The target is ferredoxin from Gloeobacter.

Target sequence: MDGSQPAGSVQDQMWRCIDLCLSAHHMCLATAMHRIELGGEAADLAQVRLLLDCAELCQTHANLMSRQSEFHVRVSPLCAEACNRAATACEMLKDDPQAQACAKACRLASESCEKMTYAGSALGATA

Starting minibinder sequence: SRREFVLKLVYDMIRRALWQILRHIRQRGGLSPEEERELEEAFDEQMEEIEEALEGMSDEELKEIYEALFRAEAERILRQ

Folding the sequences together gives this model.
């Protein structure tokens, strides 16, 4: 049997999702610290908490995917939602290159989490 | 503290990078269970050495490493 998968397989999508989630995790933690250092309106508790929550969900989702836990499909949509909201929070820091990189990382992670939601449904469904 | 937060973030970013290298090696296949155990033990030992090195750094050295790691990751993301 061919032991390799072509590019774009479900396994490749999962590894990409793990990578993007871990990137978003690191970017959200860094941006939370960045907002605290900026102070004032940037250090708003709700925005900082959102970034910390997103970082935690991204790490959890990556861990579940890495061990091929069936629970990752249940976490994927929640992780996608958190990433979209974190991206919006990052975009509020206009003309901030660090926040803009974080926003993109979160948007890419959200898109990938949505793909894993659908792929997991197809893989986990019994016909 | 802020130092502890930065140290943990740098540690996690380095760990992630090394873990991905380890994963590529394991994906090639052919490792016995003992070889996989040895690889994981070597990874753990290296991470202990890295953690000790980071803990011995000044705040300025940690900040420089953090900024370099963050910039590299941001550039990687923006290229996608």
């Amino acid at each position: 049997m061919d032991g390799s998968q072509p590019a774009g397989s479900v396994q490749d999508q999962m590894w990409r999702c793990i990578d993007l989630c871990l990137s978003a995790h690191h970017m959200c933690l860094a941006t939370a610290m960045h907002r605290i250092e900026l102070g004032g309106e940037a250090a708003d508790l709700a925005q900082v908490r959102l970034l910390l929550d997103c970082a935690e969900l991204c790490q959890t989702h990556a861990n579940l995917m890495s061990r091929q836990s069936e629970f990752h499909v249940r976490v994927s949509p929640l992780c996608a939602e958190a990433c979209n909201r974190a991206a919006t929070a990052c975009e509020m820091l206009k003309d901030d290159p660090q926040a803009q990189a974080c926003a993109k990382a979160c948007r890419l992670a959200s898109e990938s989490c949505e793909k894993m939601t659908y792929a997991g449904s197809a893989l986990g469904a019994t016909a | 503290s802020r130092r502890e937060f930065v140290l943990k973030l740098v540690y996690d970013m380095i760990r992630r990078a090394l873990w991905q290298i380890l994963r590529h090696i394991r994906q090639r296949g052919g490792l016995s269970p003992e070889e996989e155990r040895e690889l994981e033990e070597a990874f753990d030992e290296q991470m202990e050495e890295i953690e000790e090195a980071l803990e011995g750094m000044s705040d300025e050295e940690l900040k420089e490493i953090y900024e370099a790691l963050f910039r590299a990751e941001a550039e990687r993301i923006l290229r996608q």

Every structure here is modelled, and every verdict on binding is a prediction drawn from those models, not a measurement.

## Step 1: F70Q

The first mutation puts glutamine in place of F70, which sits on binder helix 3 against target M27, A30 and Q98. The F70Q variant is predicted to bind about as well as the starting design, which remains the incumbent.

Glutamine keeps the contacts with target A30 and Q98 and hydrogen-bonds to the latter, while binder I77 takes up target M27. Binder L9 loses target H26 and A30, and binder R76 loses its salt bridge to target D19, so gains and losses may cancel.

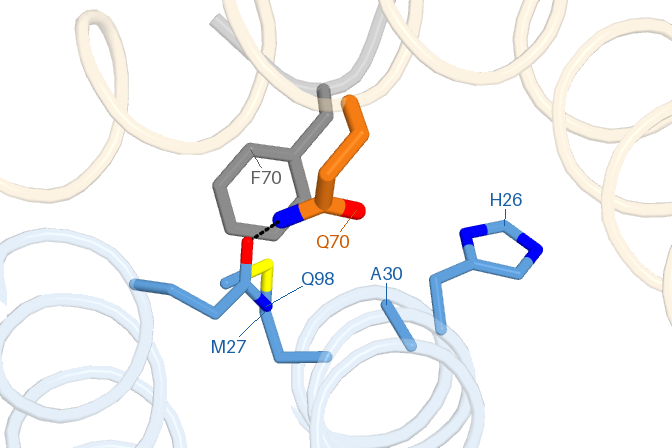
F70Q, with the old side chain in gray, the new one in orange, and target H26, M27, A30 and Q98 in blue. The close-ups each come from a single predicted structure, whose polar contacts are dashed; the discussion ignores those that don't recur across predictions.

## Step 2: R23D

On binder helix 1, R23 rests against target W15. The binder with R23D is expected to bind less avidly than the incumbent.

The aspartate cannot be placed reliably. It is probably too short to lie along the tryptophan ring as arginine can, and it brings negative charge toward target D19.

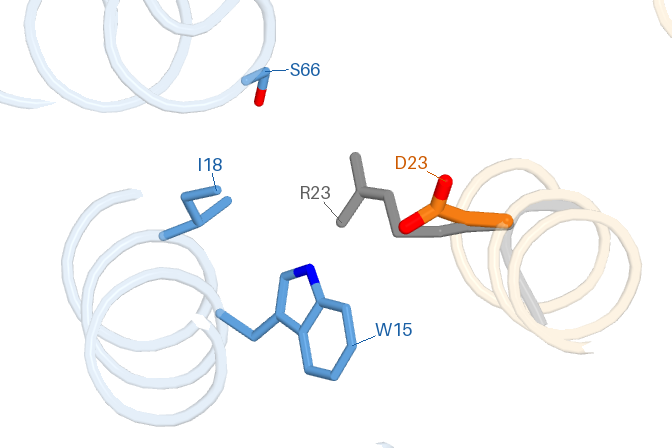
R23D, shown with target W15, I18 and S66.

## Step 3: A74T

A74, on binder helix 3, only grazes target M27 and A101. Benchmarked against the incumbent, the A74T variant ranks about equally for predicted binding and is not kept.

Threonine settles against target A101, and binder I77 gains target M27. There seems to be room for a slightly larger side chain, but little reward for filling it.

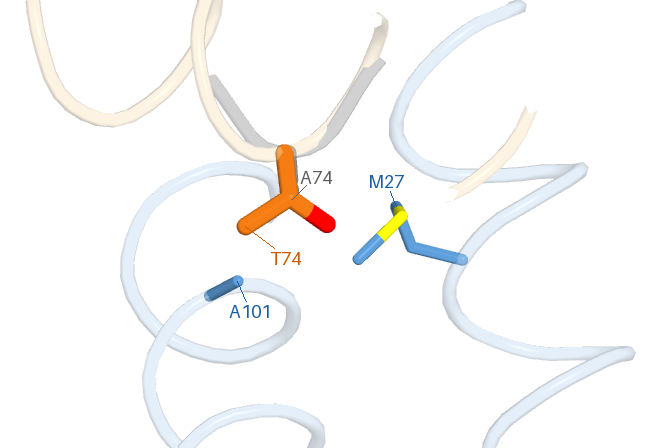
A74T beside target M27 and A101.

## Step 4: Q27H

Q27 of binder helix 1 makes glancing contact with target W15. If Q27H is made, predicted binding is comparable, and the incumbent stays.

Histidine could in principle stack on tryptophan, but its position is uncertain here. The glutamine probably contributes too little to be missed.

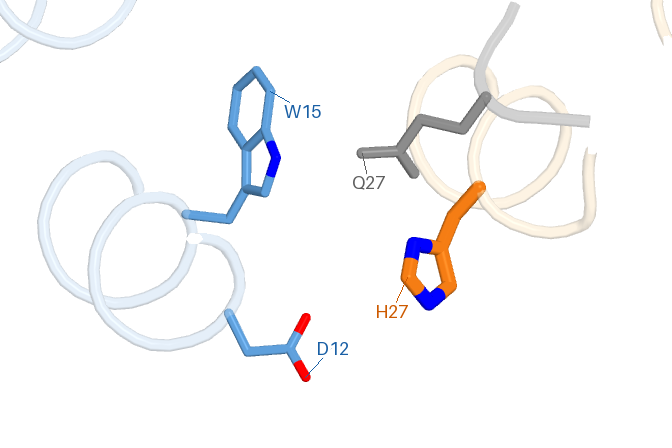
Q27H, shown with target D12 and W15.

## Step 5: I77V

Binder I77, on helix 3, lies against target K104 and A105. I77V shortens it by one carbon, and computed affinity holds steady, so isoleucine stays.

Valine reaches both of the same target residues, which suggests that the smaller branched side chain does the same job.

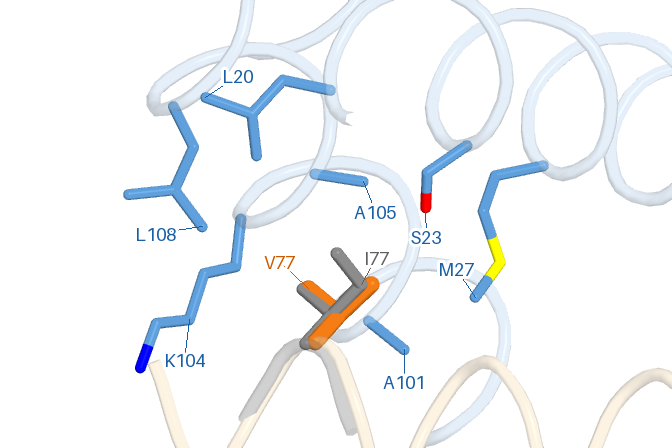
I77V among target residues including M27, A101, K104 and A105.

## Step 6: Q20L

Q20 on binder helix 1 forms a hydrogen bond with target D19. Modelled in complex with the target, the Q20L variant seems no different as a binder and is set aside.

Leucine cannot make that bond and only brushes the aspartate. Binder R16 also loses contact with target S23, and binder Y66 with target M33. The bond may be worth little, as often happens where water can substitute for a partner.

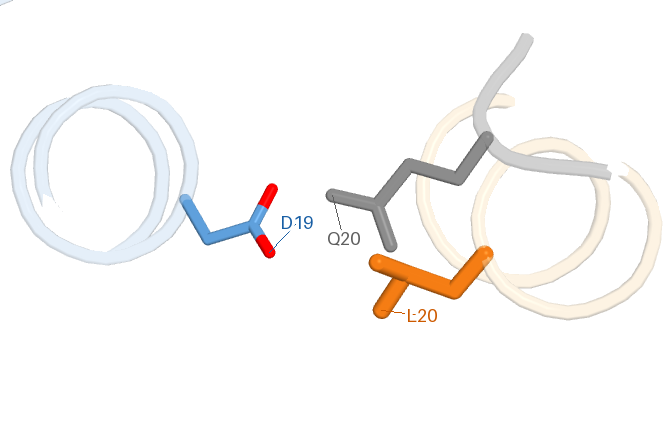
Q20L next to target D19.

## Step 7: R76Y

From binder helix 3, R76 forms a salt bridge with target D19. The R76Y variant is predicted to bind the target worse than the incumbent.

The model leaves the tyrosine's placement unresolved. A neutral ring cannot replace the charge pairing, which is a plausible source of the loss.

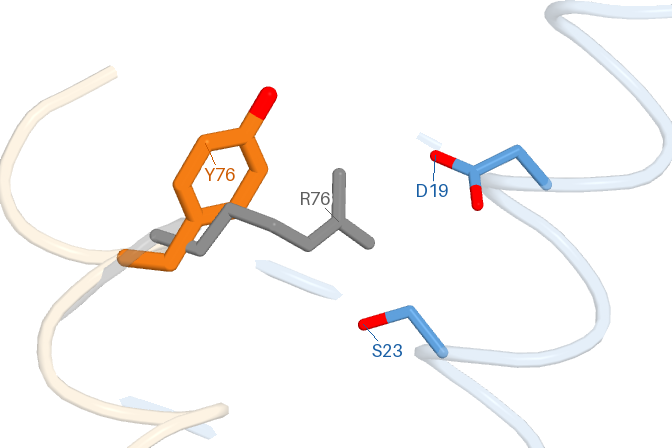
R76Y, shown with target D19 and S23.

## Step 8: R76F

The same binder arginine, paired with target D19, now becomes phenylalanine. With R76F, the binder is expected to hold the target less avidly than the incumbent does.

This ring has no dependable position either. Both aromatics fall short, with or without a hydroxyl, suggesting that the site prefers a flexible, positively charged hydrogen-bond donor.

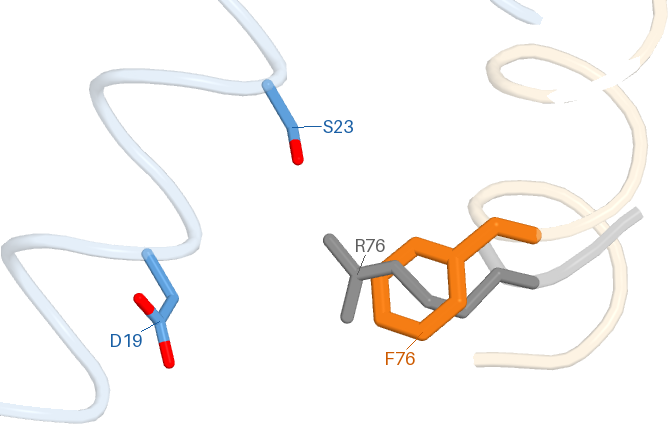
R76F, shown with target D19 and S23.

## Step 9: D12M

The binder's D12, on helix 1, just reaches target H26. Compared with the incumbent, the D12M variant ranks lower for predicted binding.

Where the methionine sits is unclear, and so faint an original contact does not explain the drop. The aspartate's charge may matter in ways that direct contacts do not reveal.

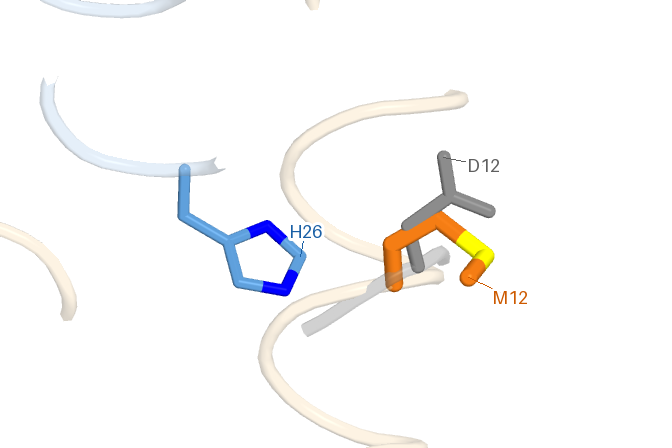
D12M near target H26.

## Step 10: R2H

At the start of binder helix 1, R2 makes a salt bridge with target E37. If R2H is made, binding is expected to be comparable, so the incumbent stands.

Histidine has no well-defined placement and is mostly uncharged at neutral pH. The result suggests that this salt bridge near the chain end adds little.

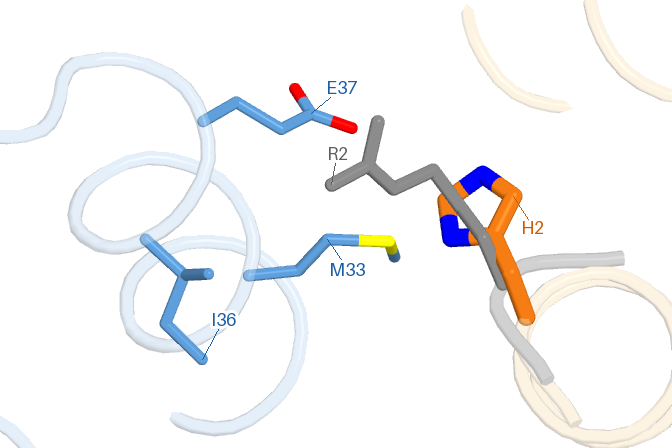
R2H, shown with target M33, I36 and E37.

## Step 11: E73Y

E73 on binder helix 3 hydrogen-bonds to target S23 and leans on target M27. When the binder is modified by E73Y, its predicted affinity falls.

The tyrosine's contacts cannot be read with confidence. A bulky neutral ring may be a poor substitute for a carboxylate that accepts a hydrogen bond from serine.

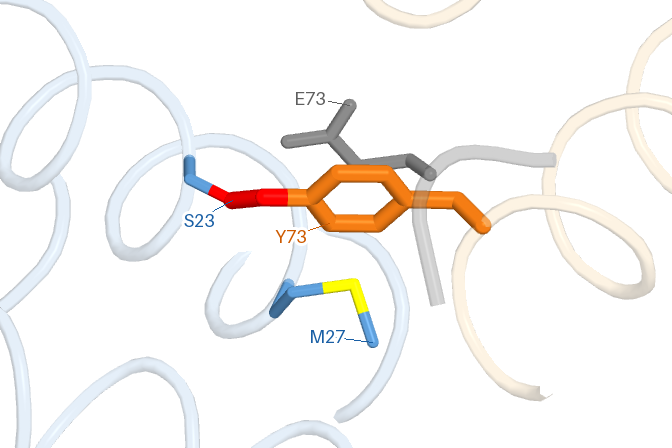
E73Y beside target S23 and M27.

## Step 12: Q20E

This mutation puts an acid in place of binder Q20, a hydrogen-bond partner of target D19. In the modelled complex, the Q20E variant appears to bind much like the incumbent, which is retained.

Glutamate makes no lasting contact with the target, perhaps avoiding the like charge. As with leucine, giving up the glutamine's hydrogen bond seems to cost little.

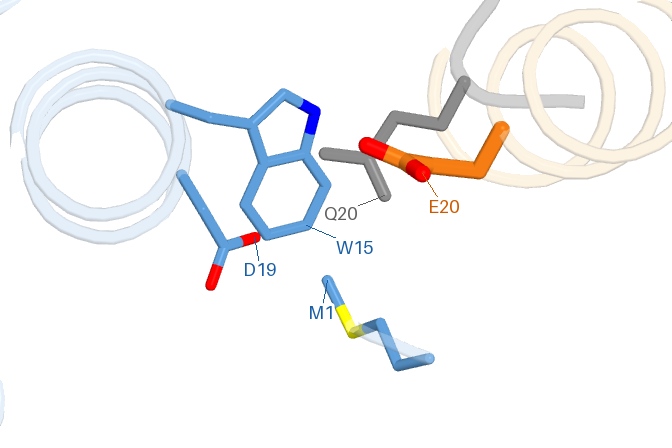
Q20E, shown with target M1, W15 and D19.

## Step 13: R16H

R16, on binder helix 1, forms a salt bridge with target D19, hydrogen-bonds to that residue's backbone, and lies across target L22, S23 and H26. The R16H variant is predicted to bind far better and becomes the incumbent.

Histidine touches all the same residues and hydrogen-bonds to target D19 and H26. Further along the helix, binder W19 gains contacts with target I18 and D19, and binder Q27 with target W15. The compact ring may let the helix seat more closely while still meeting its polar partners, outweighing the lost salt bridge.

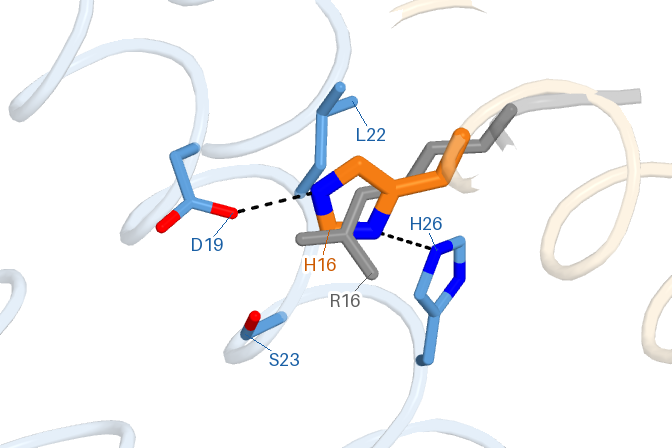
R16H among target D19, L22, S23 and H26.

## Step 14: E73K

With R16H carried forward, E73K reverses the charge of the binder glutamate that contacts target S23 and M27. This binder is expected to bind less avidly than the incumbent.

Lysine keeps both contacts and adds target H26, while binder I77 gains target M27. However, binder H16 loses its contact with target S23 and its hydrogen bond to target H26, and binder R76 loses the hydrogen bond it makes to target S23 in the incumbent. Since tyrosine also fares worse, glutamate's size and charge may help organize this polar cluster.

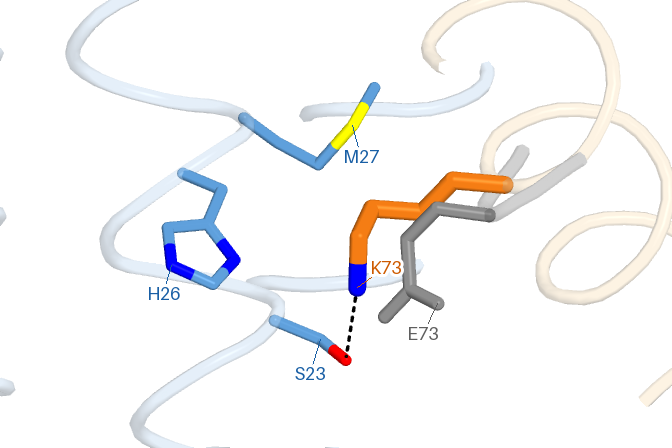
E73K, shown with target S23, H26 and M27.

## Step 15: F70V

Still in the R16H background, valine replaces binder F70, whose ring meets target M27, A30 and Q98. Against the incumbent, the F70V variant ranks higher for predicted binding and takes its place.

Valine retains target A30 and Q98, and binder I77 picks up target M27. Binder Q20 now rests on target D19, and binder R23 forms a salt bridge with it. In exchange, binder H16 loses target S23 and its hydrogen bond to target H26, and binder W19 loses target W15.

A small nonpolar side chain may let both helices settle more favorably. Glutamine brings no such gain in step 1, but that design lacks R16H, so the two are not directly comparable.

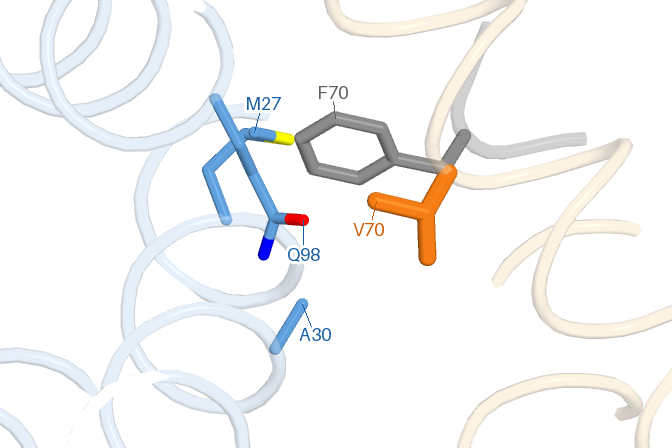
F70V beside target M27, A30 and Q98.

## Step 16: E4A

E4, early in binder helix 1, has no persistent contact with the target. If E4A is added to R16H/F70V, predicted binding is comparable, and the mutation is not kept.

Alanine does not engage the target either, as befits a position outside the interface.

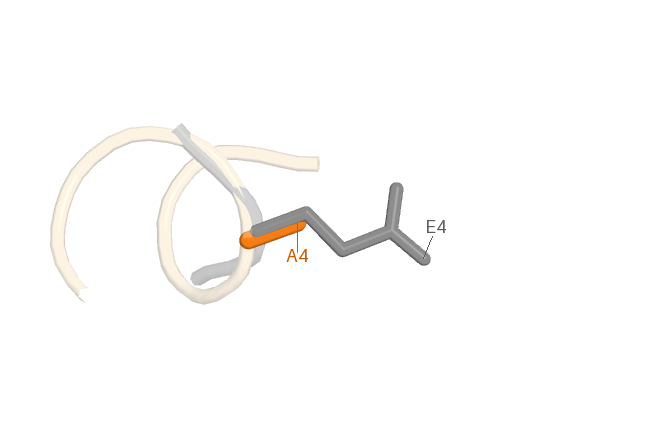
E4A, with no target residue close enough to be drawn.

## What the target wants

The best design is R16H/F70V, which is predicted to bind far better than the start and has a confidently modelled interface.

Final sequence: SRREFVLKLVYDMIRHALWQILRHIRQRGGLSPEEERELEEAFDEQMEEIEEALEGMSDEELKEIYEALVRAEAERILRQ

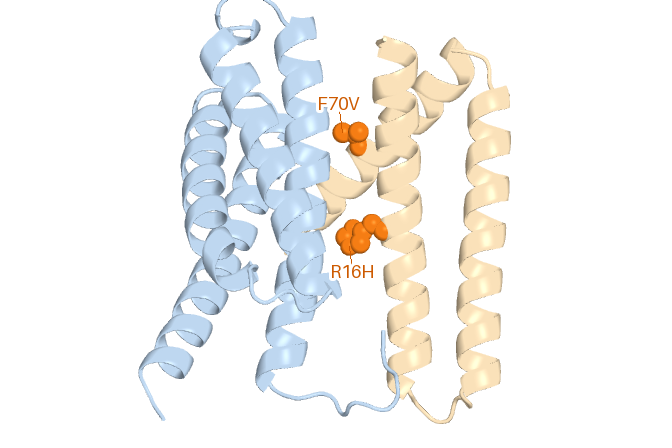
The whole final complex, with the target in pale blue, the binder in pale orange and the R16H/F70V side chains as orange spheres.

Binder helices 1 and 3 carry the interface. At the polar patch around target D19, S23 and H26, the predictions favor a compact hydrogen-bonding histidine at binder position 16, supported by glutamate at 73 and arginine at 76, both bonded to target S23 in the final model. They also favor arginine at binder position 23, reaching target W15 and D19.

Opposite target A30 and Q98, they favor a small nonpolar valine at binder position 70, at least alongside binder H16. Binder I77 covers target M27, A101, K104 and A105, and valine does about as well there in the starting design. Binder F5, L9 and M13 add hydrophobic contact along target H26, L29, A30 and M33, though no step tests them.

Binder positions 2, 4, 20, 27 and 74 tolerate the mutations tried without clear gain. The changes to avoid in the binder, going by the predictions, are aspartate at 23, aromatic rings at 76, tyrosine or lysine at 73, and methionine at 12.